# Fitting a minibinder to a DUF2188 protein

How can a small helical protein hold on to a surface whose side chains are mostly at home in water? This site on a Corynebacterium DUF2188 domain-containing protein offers an exposed leucine among glutamines, histidines, hydroxyl groups and charges of both signs. A binder must compensate for the water it displaces from them.

Target sequence: MSDNGNQYSYTDPMTGDKVIVAGEEQHHDKFAVLYRGDAEDAWKFSGAHQQKRTAELSIEHLSAQREDDEFTIVDLAPEPAAE

Starting binder, 64 residues: MSKKEKVRSMRRTLESLVKNNKDDKVIETFRIFSKKIKDDDELMRDLYDIMEEVLDIIDEKQAQ

The predicted pose of the binder on its target:
Amino acid sequence: MSDNGNQYSYTDPMTGDKVIVAGEEQHHDKFAVLYRGDAEDAWKFSGAHQQKRTAELSIEHLSAQREDDEFTIVDLAPEPAAE
Amino acid sequence: MSKKEKVRSMRRTLESLVKNNKDDKVIETFRIFSKKIKDDDELMRDLYDIMEEVLDIIDEKQAQ
Repeated sequence: MSDNGNQYSYTDPMTGDKVIVAGEEQHHDKFAVLYRGDAEDAWKFSGAHQQKRTAELSIEHLSAQREDDEFTIVDLAPEPAAE
Repeated sequence: MSKKEKVRSMRRTLESLVKNNKDDKVIETFRIFSKKIKDDDELMRDLYDIMEEVLDIIDEKQAQ
């Protein structure tokens, strides 16, 4: 069992599922960049960022290389320890 | 140039822009760097980390 603040979660915008991602950062990432190749696909995790501006720059960078992929930003929440 | 030297060079450049009150050039410079890095995920992660620091400094300046 982990008492950590180093895991985060987001809600998949297509499926509504909660997805857990491992965080090793001591910084508080707040935004996840997600991607997918088709509107029927669930979203895949690309990276986490502290600021929305940096997430937007990541999308700009990734979309220039992957013209067929769709990208989005979702809020990233810290996973609380069990209460 | 090694990856560590590339990171150091990018940090120095972006920090200099902020130090010289050229904050409006920070995003443009990021774009130049990211285009050169292309698909090197480790370098891009380092660049994003630098951007987080630099953008925080800019925000702190504006709050004062």

All structures and binding effects here are predicted by computation rather than measured. Each variant is compared with the parent sequence, meaning the best design so far.

## 1. E52D/L55F

Q: In binder helix 3, E52 hydrogen-bonds to target Q50, Q51 and T54, while L55 rests against target R53. How would you describe the impact of E52D/L55F on binding?

A: Positive, most likely, and this becomes the parent sequence. D52 keeps hydrogen bonds to those partners, despite lying near the target's negative D29. F55 covers target Q51, R53, T54 and L57, although some helix 2 and loop contacts disappear. The ring's broader coverage may explain the predicted gain, but neither mutation is tested alone.

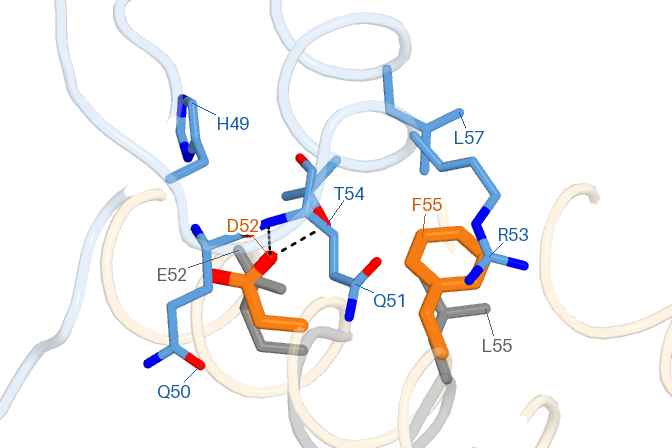
E52D/L55F, with old side chains in gray, new ones in orange and target residues, including Q50, Q51, R53, T54 and L57, in blue. Only one of the repeated predictions is pictured each time, with dashes for its possible hydrogen bonds; only those that persist from model to model count as bonds in the text.

## 2. F55Y

Q: Binder F55 lies across target Q51, R53, T54 and L57. Would F55Y disrupt binding?

A: No, predicted binding looks undisturbed, and the parent sequence stays. Y55 retains only R53 and L57, while binder D52 gains a backbone hydrogen bond to target Q51. The ring seems to suffice, with the hydroxyl adding no advantage.

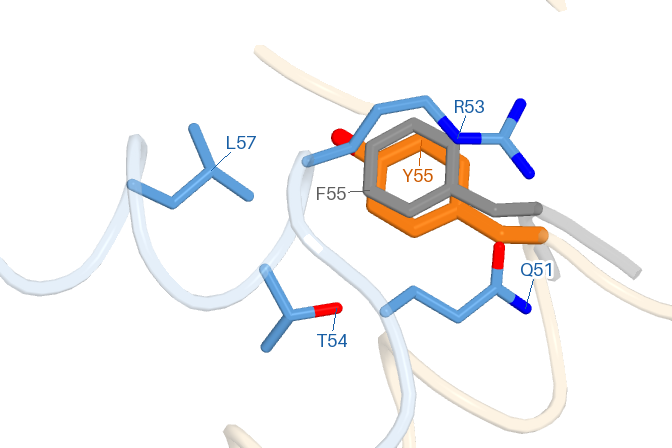
F55Y beside target Q51, R53, T54 and L57.

## 3. R45K/F55Q

Q: In binder helix 3, R45 hydrogen-bonds to the backbone of target A48, and F55 covers the patch around target R53. How does R45K/F55Q bind compared with the parent sequence?

A: It is predicted to bind far more weakly. No reliable bound arrangement emerges, so the new contacts are unknown. Trading a ring for a flexible amide plausibly costs packing, though R45K may contribute.

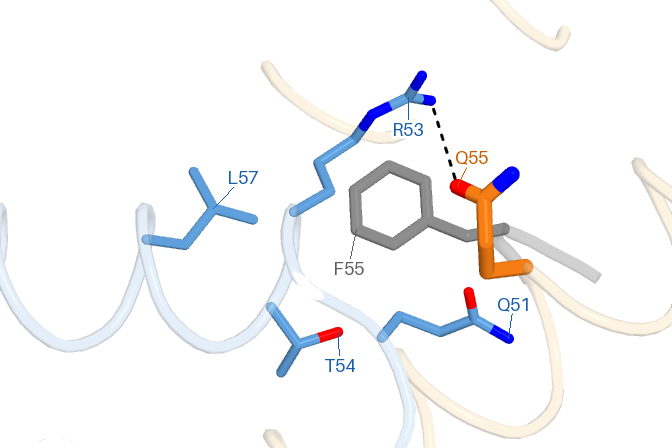
F55Q with target Q51, R53, T54 and L57.

## 4. D52T/F55Q

Q: Binder D52 hydrogen-bonds to target T54 and the Q50 and Q51 backbone, beside the patch under binder F55. Should D52T/F55Q bind worse than the parent sequence?

A: Yes, far worse by prediction, and the binder cannot be placed with confidence. Threonine lacks the carboxylate and glutamine lacks the ring, so neighboring anchors may fail together.

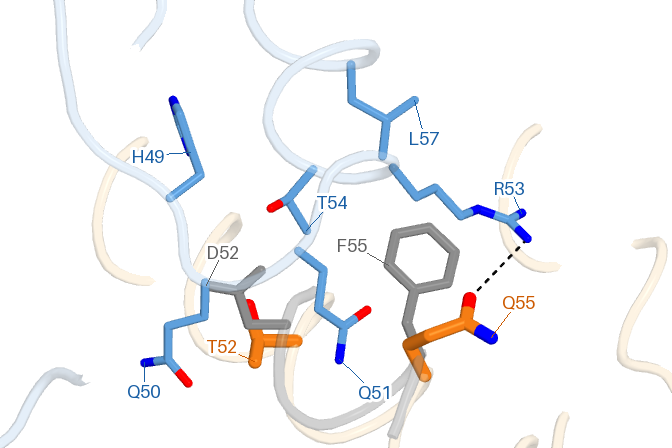
D52T/F55Q near target Q50, Q51, R53, T54 and L57.

## 5. F30L/D52G

Q: F30, in binder helix 2, touches target L57, while binder D52 holds target Q50, Q51 and T54. What is the impact of F30L/D52G?

A: Strongly negative, the prediction suggests, with no dependable complex to inspect. Glycine removes the side-chain hydrogen bonds and tends to loosen helices, while leucine offers less surface than phenylalanine. Either could be responsible.

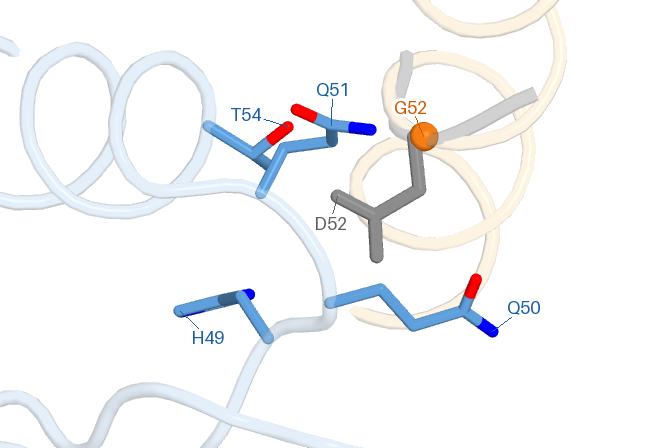
D52G, laid onto the earlier design's pose, with target H49, Q50, Q51 and T54.

## 6. M51R

Q: M51, in binder helix 3, sits against target L57. Would M51R disrupt binding?

A: Yes, predicted binding is severely disrupted, and no convincing pose remains. This lone mutation probably forces a charged group into a nonpolar contact, where nothing repays its loss of water.

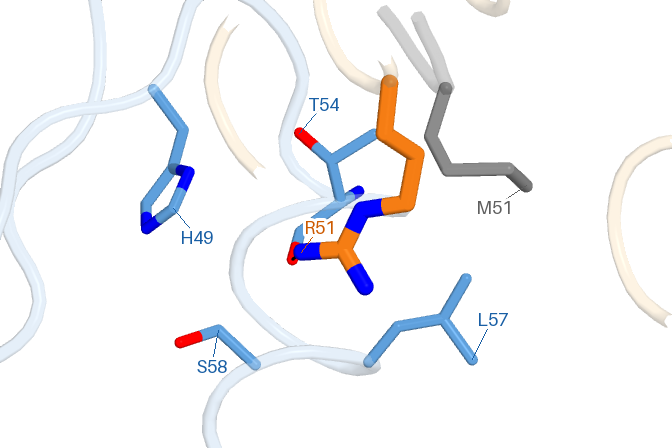
M51R with target H49, T54, L57 and S58.

## 7. K38N/F55W

Q: Binder loop residue K38 grazes target H61 and Q65, and binder F55 spans target Q51, R53, T54 and L57. How does K38N/F55W compare with the parent sequence?

A: It is expected to bind about equally well and is not adopted. N38 remains peripheral. W55 contacts Q51 and R53 and hydrogen-bonds to T54, but both it and binder I27 lose L57. The new bond may offset the lost packing.

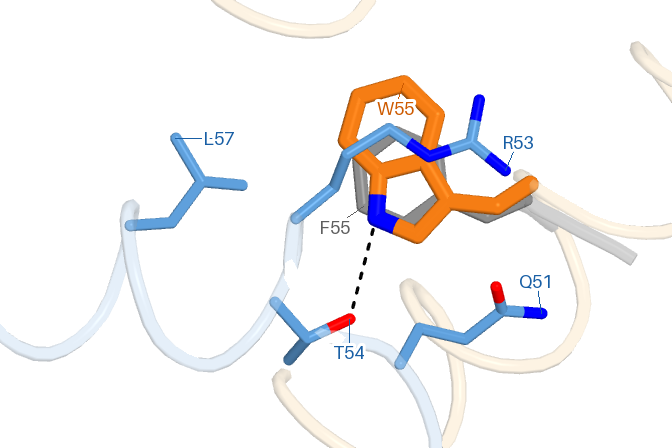
F55W beside target Q51, R53, T54 and L57.

## 8. I27L/M44Y

Q: Binder I27, in helix 2, meets target L57, and binder M44, in helix 3, meets target H61. Should I27L/M44Y bind worse than the parent sequence?

A: Yes, its predicted binding is much worse. Both positions keep their partners, and Y44 even adds a hydrogen bond to H61, so the local contacts do not explain the drop. Binder F55 loses target Q51 and T54, perhaps because the altered shapes shift the interface.

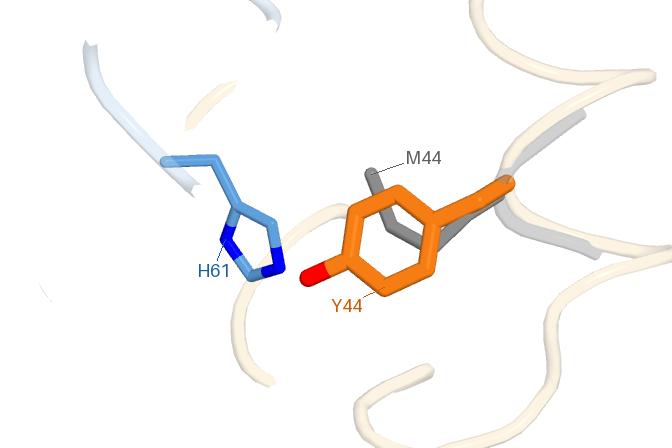
M44Y next to target H61.

## 9. D49H/D59W

Q: In binder helix 3, D49 only brushes target H27, while D59 forms a salt bridge with target R53. How would you describe the impact of D49H/D59W?

A: Negligible, as predicted, so neither mutation is kept. The binder's new H49 hydrogen-bonds to target E24 and leans on H27, and binder R45 trades target A48 for a salt bridge with E24. W59 finds no lasting partner. Gains and losses may cancel.

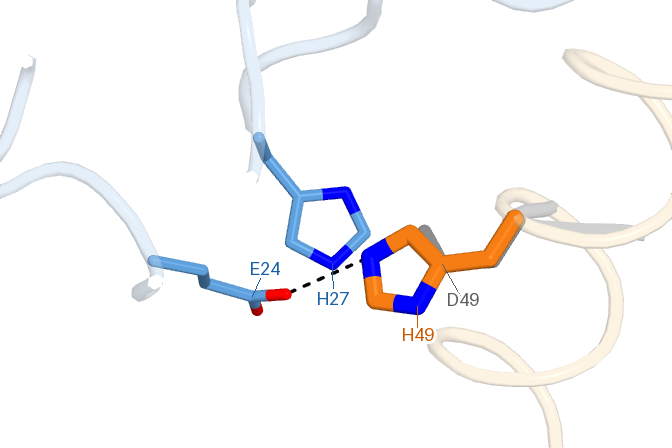
D49H with target E24 and H27.

## 10. R45Q/D49S

Q: Binder R45 reaches the backbone of target A48, and binder D49 skims target H27. Would R45Q/D49S disrupt binding?

A: No, modelled binding looks undisturbed, and the parent sequence stands. Q45 has no persistent target contact, and S49 stays marginal. The bond to A48 appears dispensable, at least in this combination.

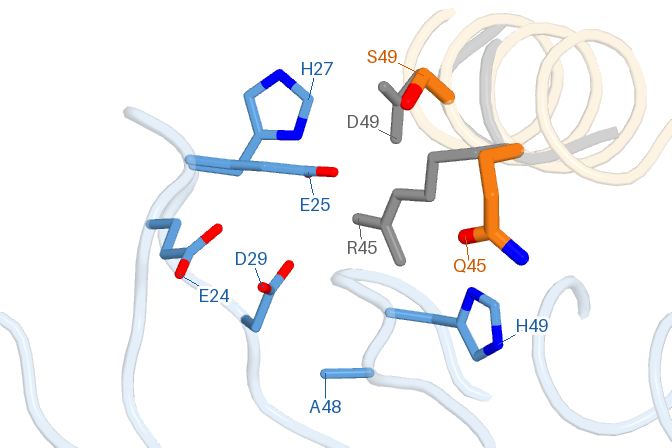
R45Q/D49S near target E24, H27, D29 and A48.

## 11. D41P

Q: D41, in binder helix 3, makes no sustained contact with the target. How does D41P bind compared with the parent sequence?

A: Much as the parent does, by prediction, and it is not carried forward. P41 also stays clear of the target. Proline is probably tolerated because it sits near the start of the helix.

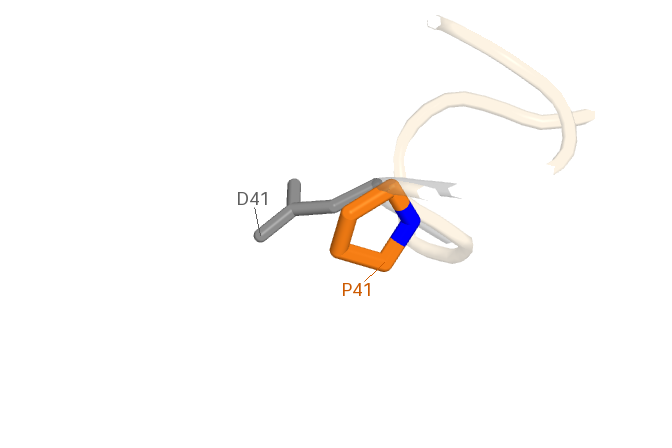
D41P, with no target residue close enough to draw.

## 12. S34N/F55I

Q: S34, in binder helix 2, touches target H61, while binder F55 reaches from target Q51 to L57. Should S34N/F55I bind worse than the parent sequence?

A: Yes, it is predicted to be worse. N34 adds a hydrogen bond to H61, but I55 misses L57. Binder Y48 also loses its hydrogen bond to target S58, and binder D59 its salt bridge to target R53. Branched isoleucine may substitute poorly for a flat ring, though S34N could share the blame.

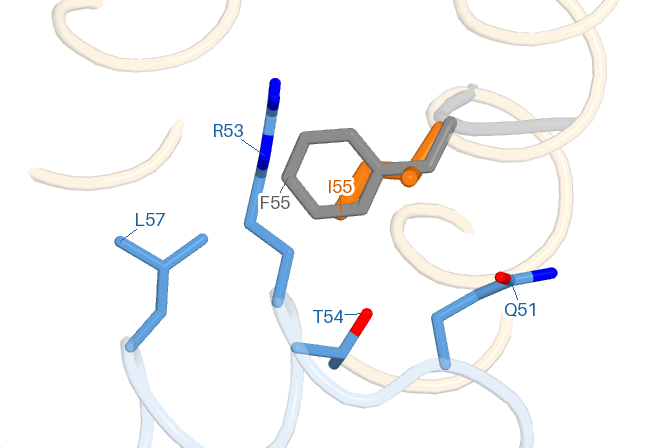
F55I with target Q51, R53, T54 and L57.

## 13. I27H/F55Q

Q: Binder I27 and F55 both help cover target L57. What impact does I27H/F55Q have on binding?

A: A large negative one is predicted. Binder H27 keeps L57 and hydrogen-bonds to target R53, but Q55 touches only R53, and binder D59 loses its salt bridge. Polar replacements seem unable to repay the lost nonpolar surface, although their separate effects are unknown.

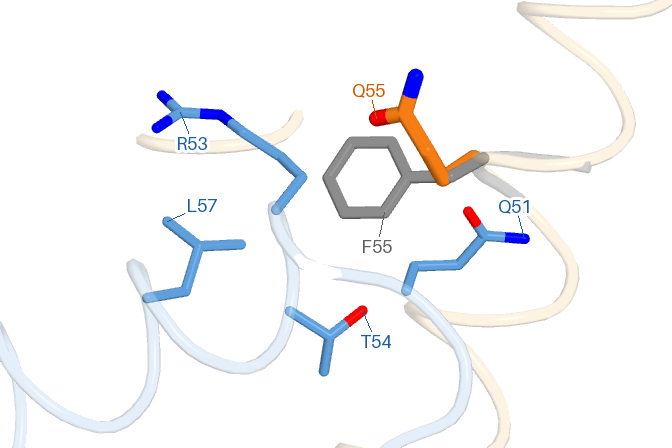
F55Q beside target Q51, R53, T54 and L57.

## 14. D49R

Q: Binder D49 makes only glancing contact with target H27. Would D49R disrupt binding?

A: No, it enhances predicted binding, and this variant becomes the parent sequence. R49 lies against H27 and forms salt bridges with target E24 and D29. Binder D59 gains a hydrogen bond to target Q51, while binder R45 and F55 release target A48 and T54, respectively. A long, positive side chain likely suits this acidic loop. Merely removing the negative charge seems insufficient, since histidine and serine bring no net gain in their paired variants.

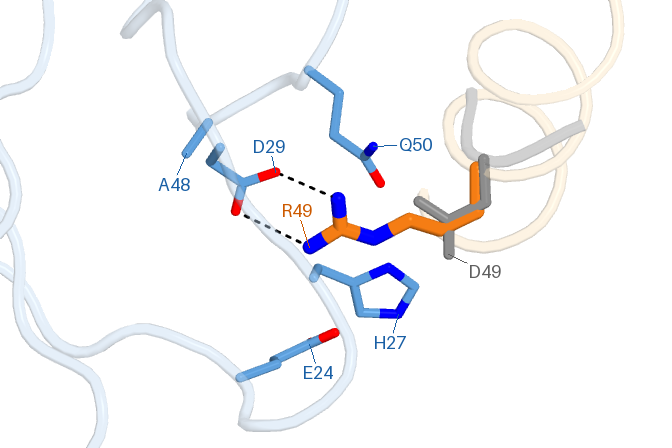
D49R with target E24, H27, D29, A48 and Q50.

## 15. F55N

Q: Binder F55 now contacts target Q51, R53 and L57. How does F55N bind compared with the parent sequence?

A: Far more weakly, according to the prediction. N55 retains only R53, adding a backbone hydrogen bond there, and binder D59 loses Q51. This mutation isolates position 55 and suggests that a small amide cannot replace the ring's broad surface.

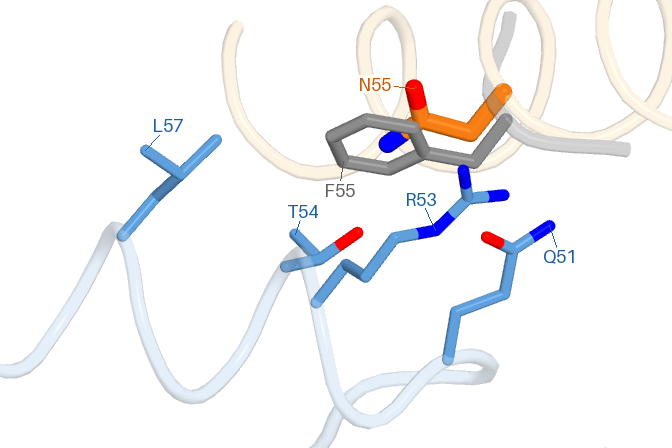
F55N near target Q51, R53, T54 and L57.

## 16. F55Y

Q: With R49 in the binder and F55 resting on target Q51, R53 and L57, should F55Y bind worse than the parent sequence?

A: No, predicted binding is about the same, and F55 stays. Y55 keeps the same partners, while target Q51 gains contact with binder D52 and loses its hydrogen bond to binder D59. Again, the ring seems to be what matters.

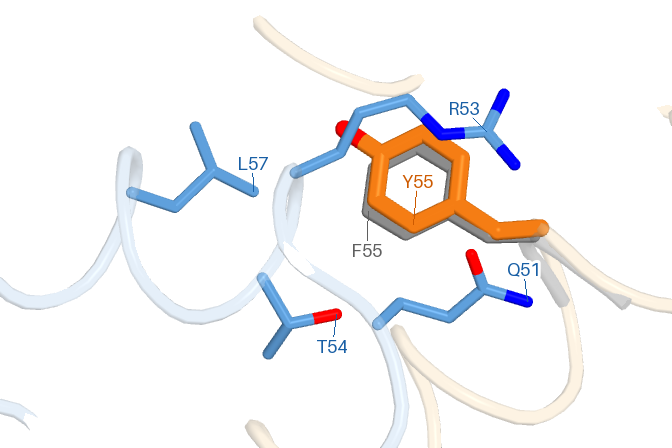
F55Y with target Q51, R53, T54 and L57.

## What this target wants

The best design carries D49R/E52D/L55F and is predicted to bind far better than the start, with a confidently modelled interface.

Final sequence: MSKKEKVRSMRRTLESLVKNNKDDKVIETFRIFSKKIKDDDELMRDLYRIMDEVFDIIDEKQAQ

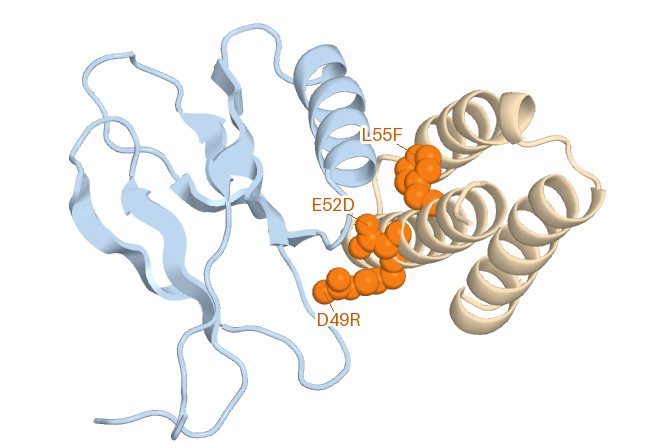
The whole final complex, with the target pale blue, the binder pale orange and the side chains of D49R/E52D/L55F as orange spheres.

The predictions favor nonpolar cover for target L57, supplied by binder I27, F30 and F55, with methionine retained at 51. Position 55, which also lies over target Q51 and R53, does best with an aromatic ring. Tyrosine matches phenylalanine, as does tryptophan when paired with K38N.

Around this center, they favor matched polar groups. Binder R49 pairs with target E24 and D29, and binder D52 bonds to target T54 and the Q50 and Q51 backbone. Binder Y48 and D56 hydrogen-bond to target S58 and Q51, respectively, though neither is varied. Binder S34 and M44 flank target H61, while binder R31 and D59 form salt bridges with target E60 and R53, respectively. Binder positions 38, 41, 45 and 59 each accept a change in at least one variant.

The clearest things to avoid are arginine at 51 and a small amide at 55. The predictions also disfavor every variant containing F55Q, along with F30L/D52G, I27L/M44Y and S34N/F55I, without separating the paired mutations. An added hydrogen bond is no assurance of better predicted binding when the central packing suffers.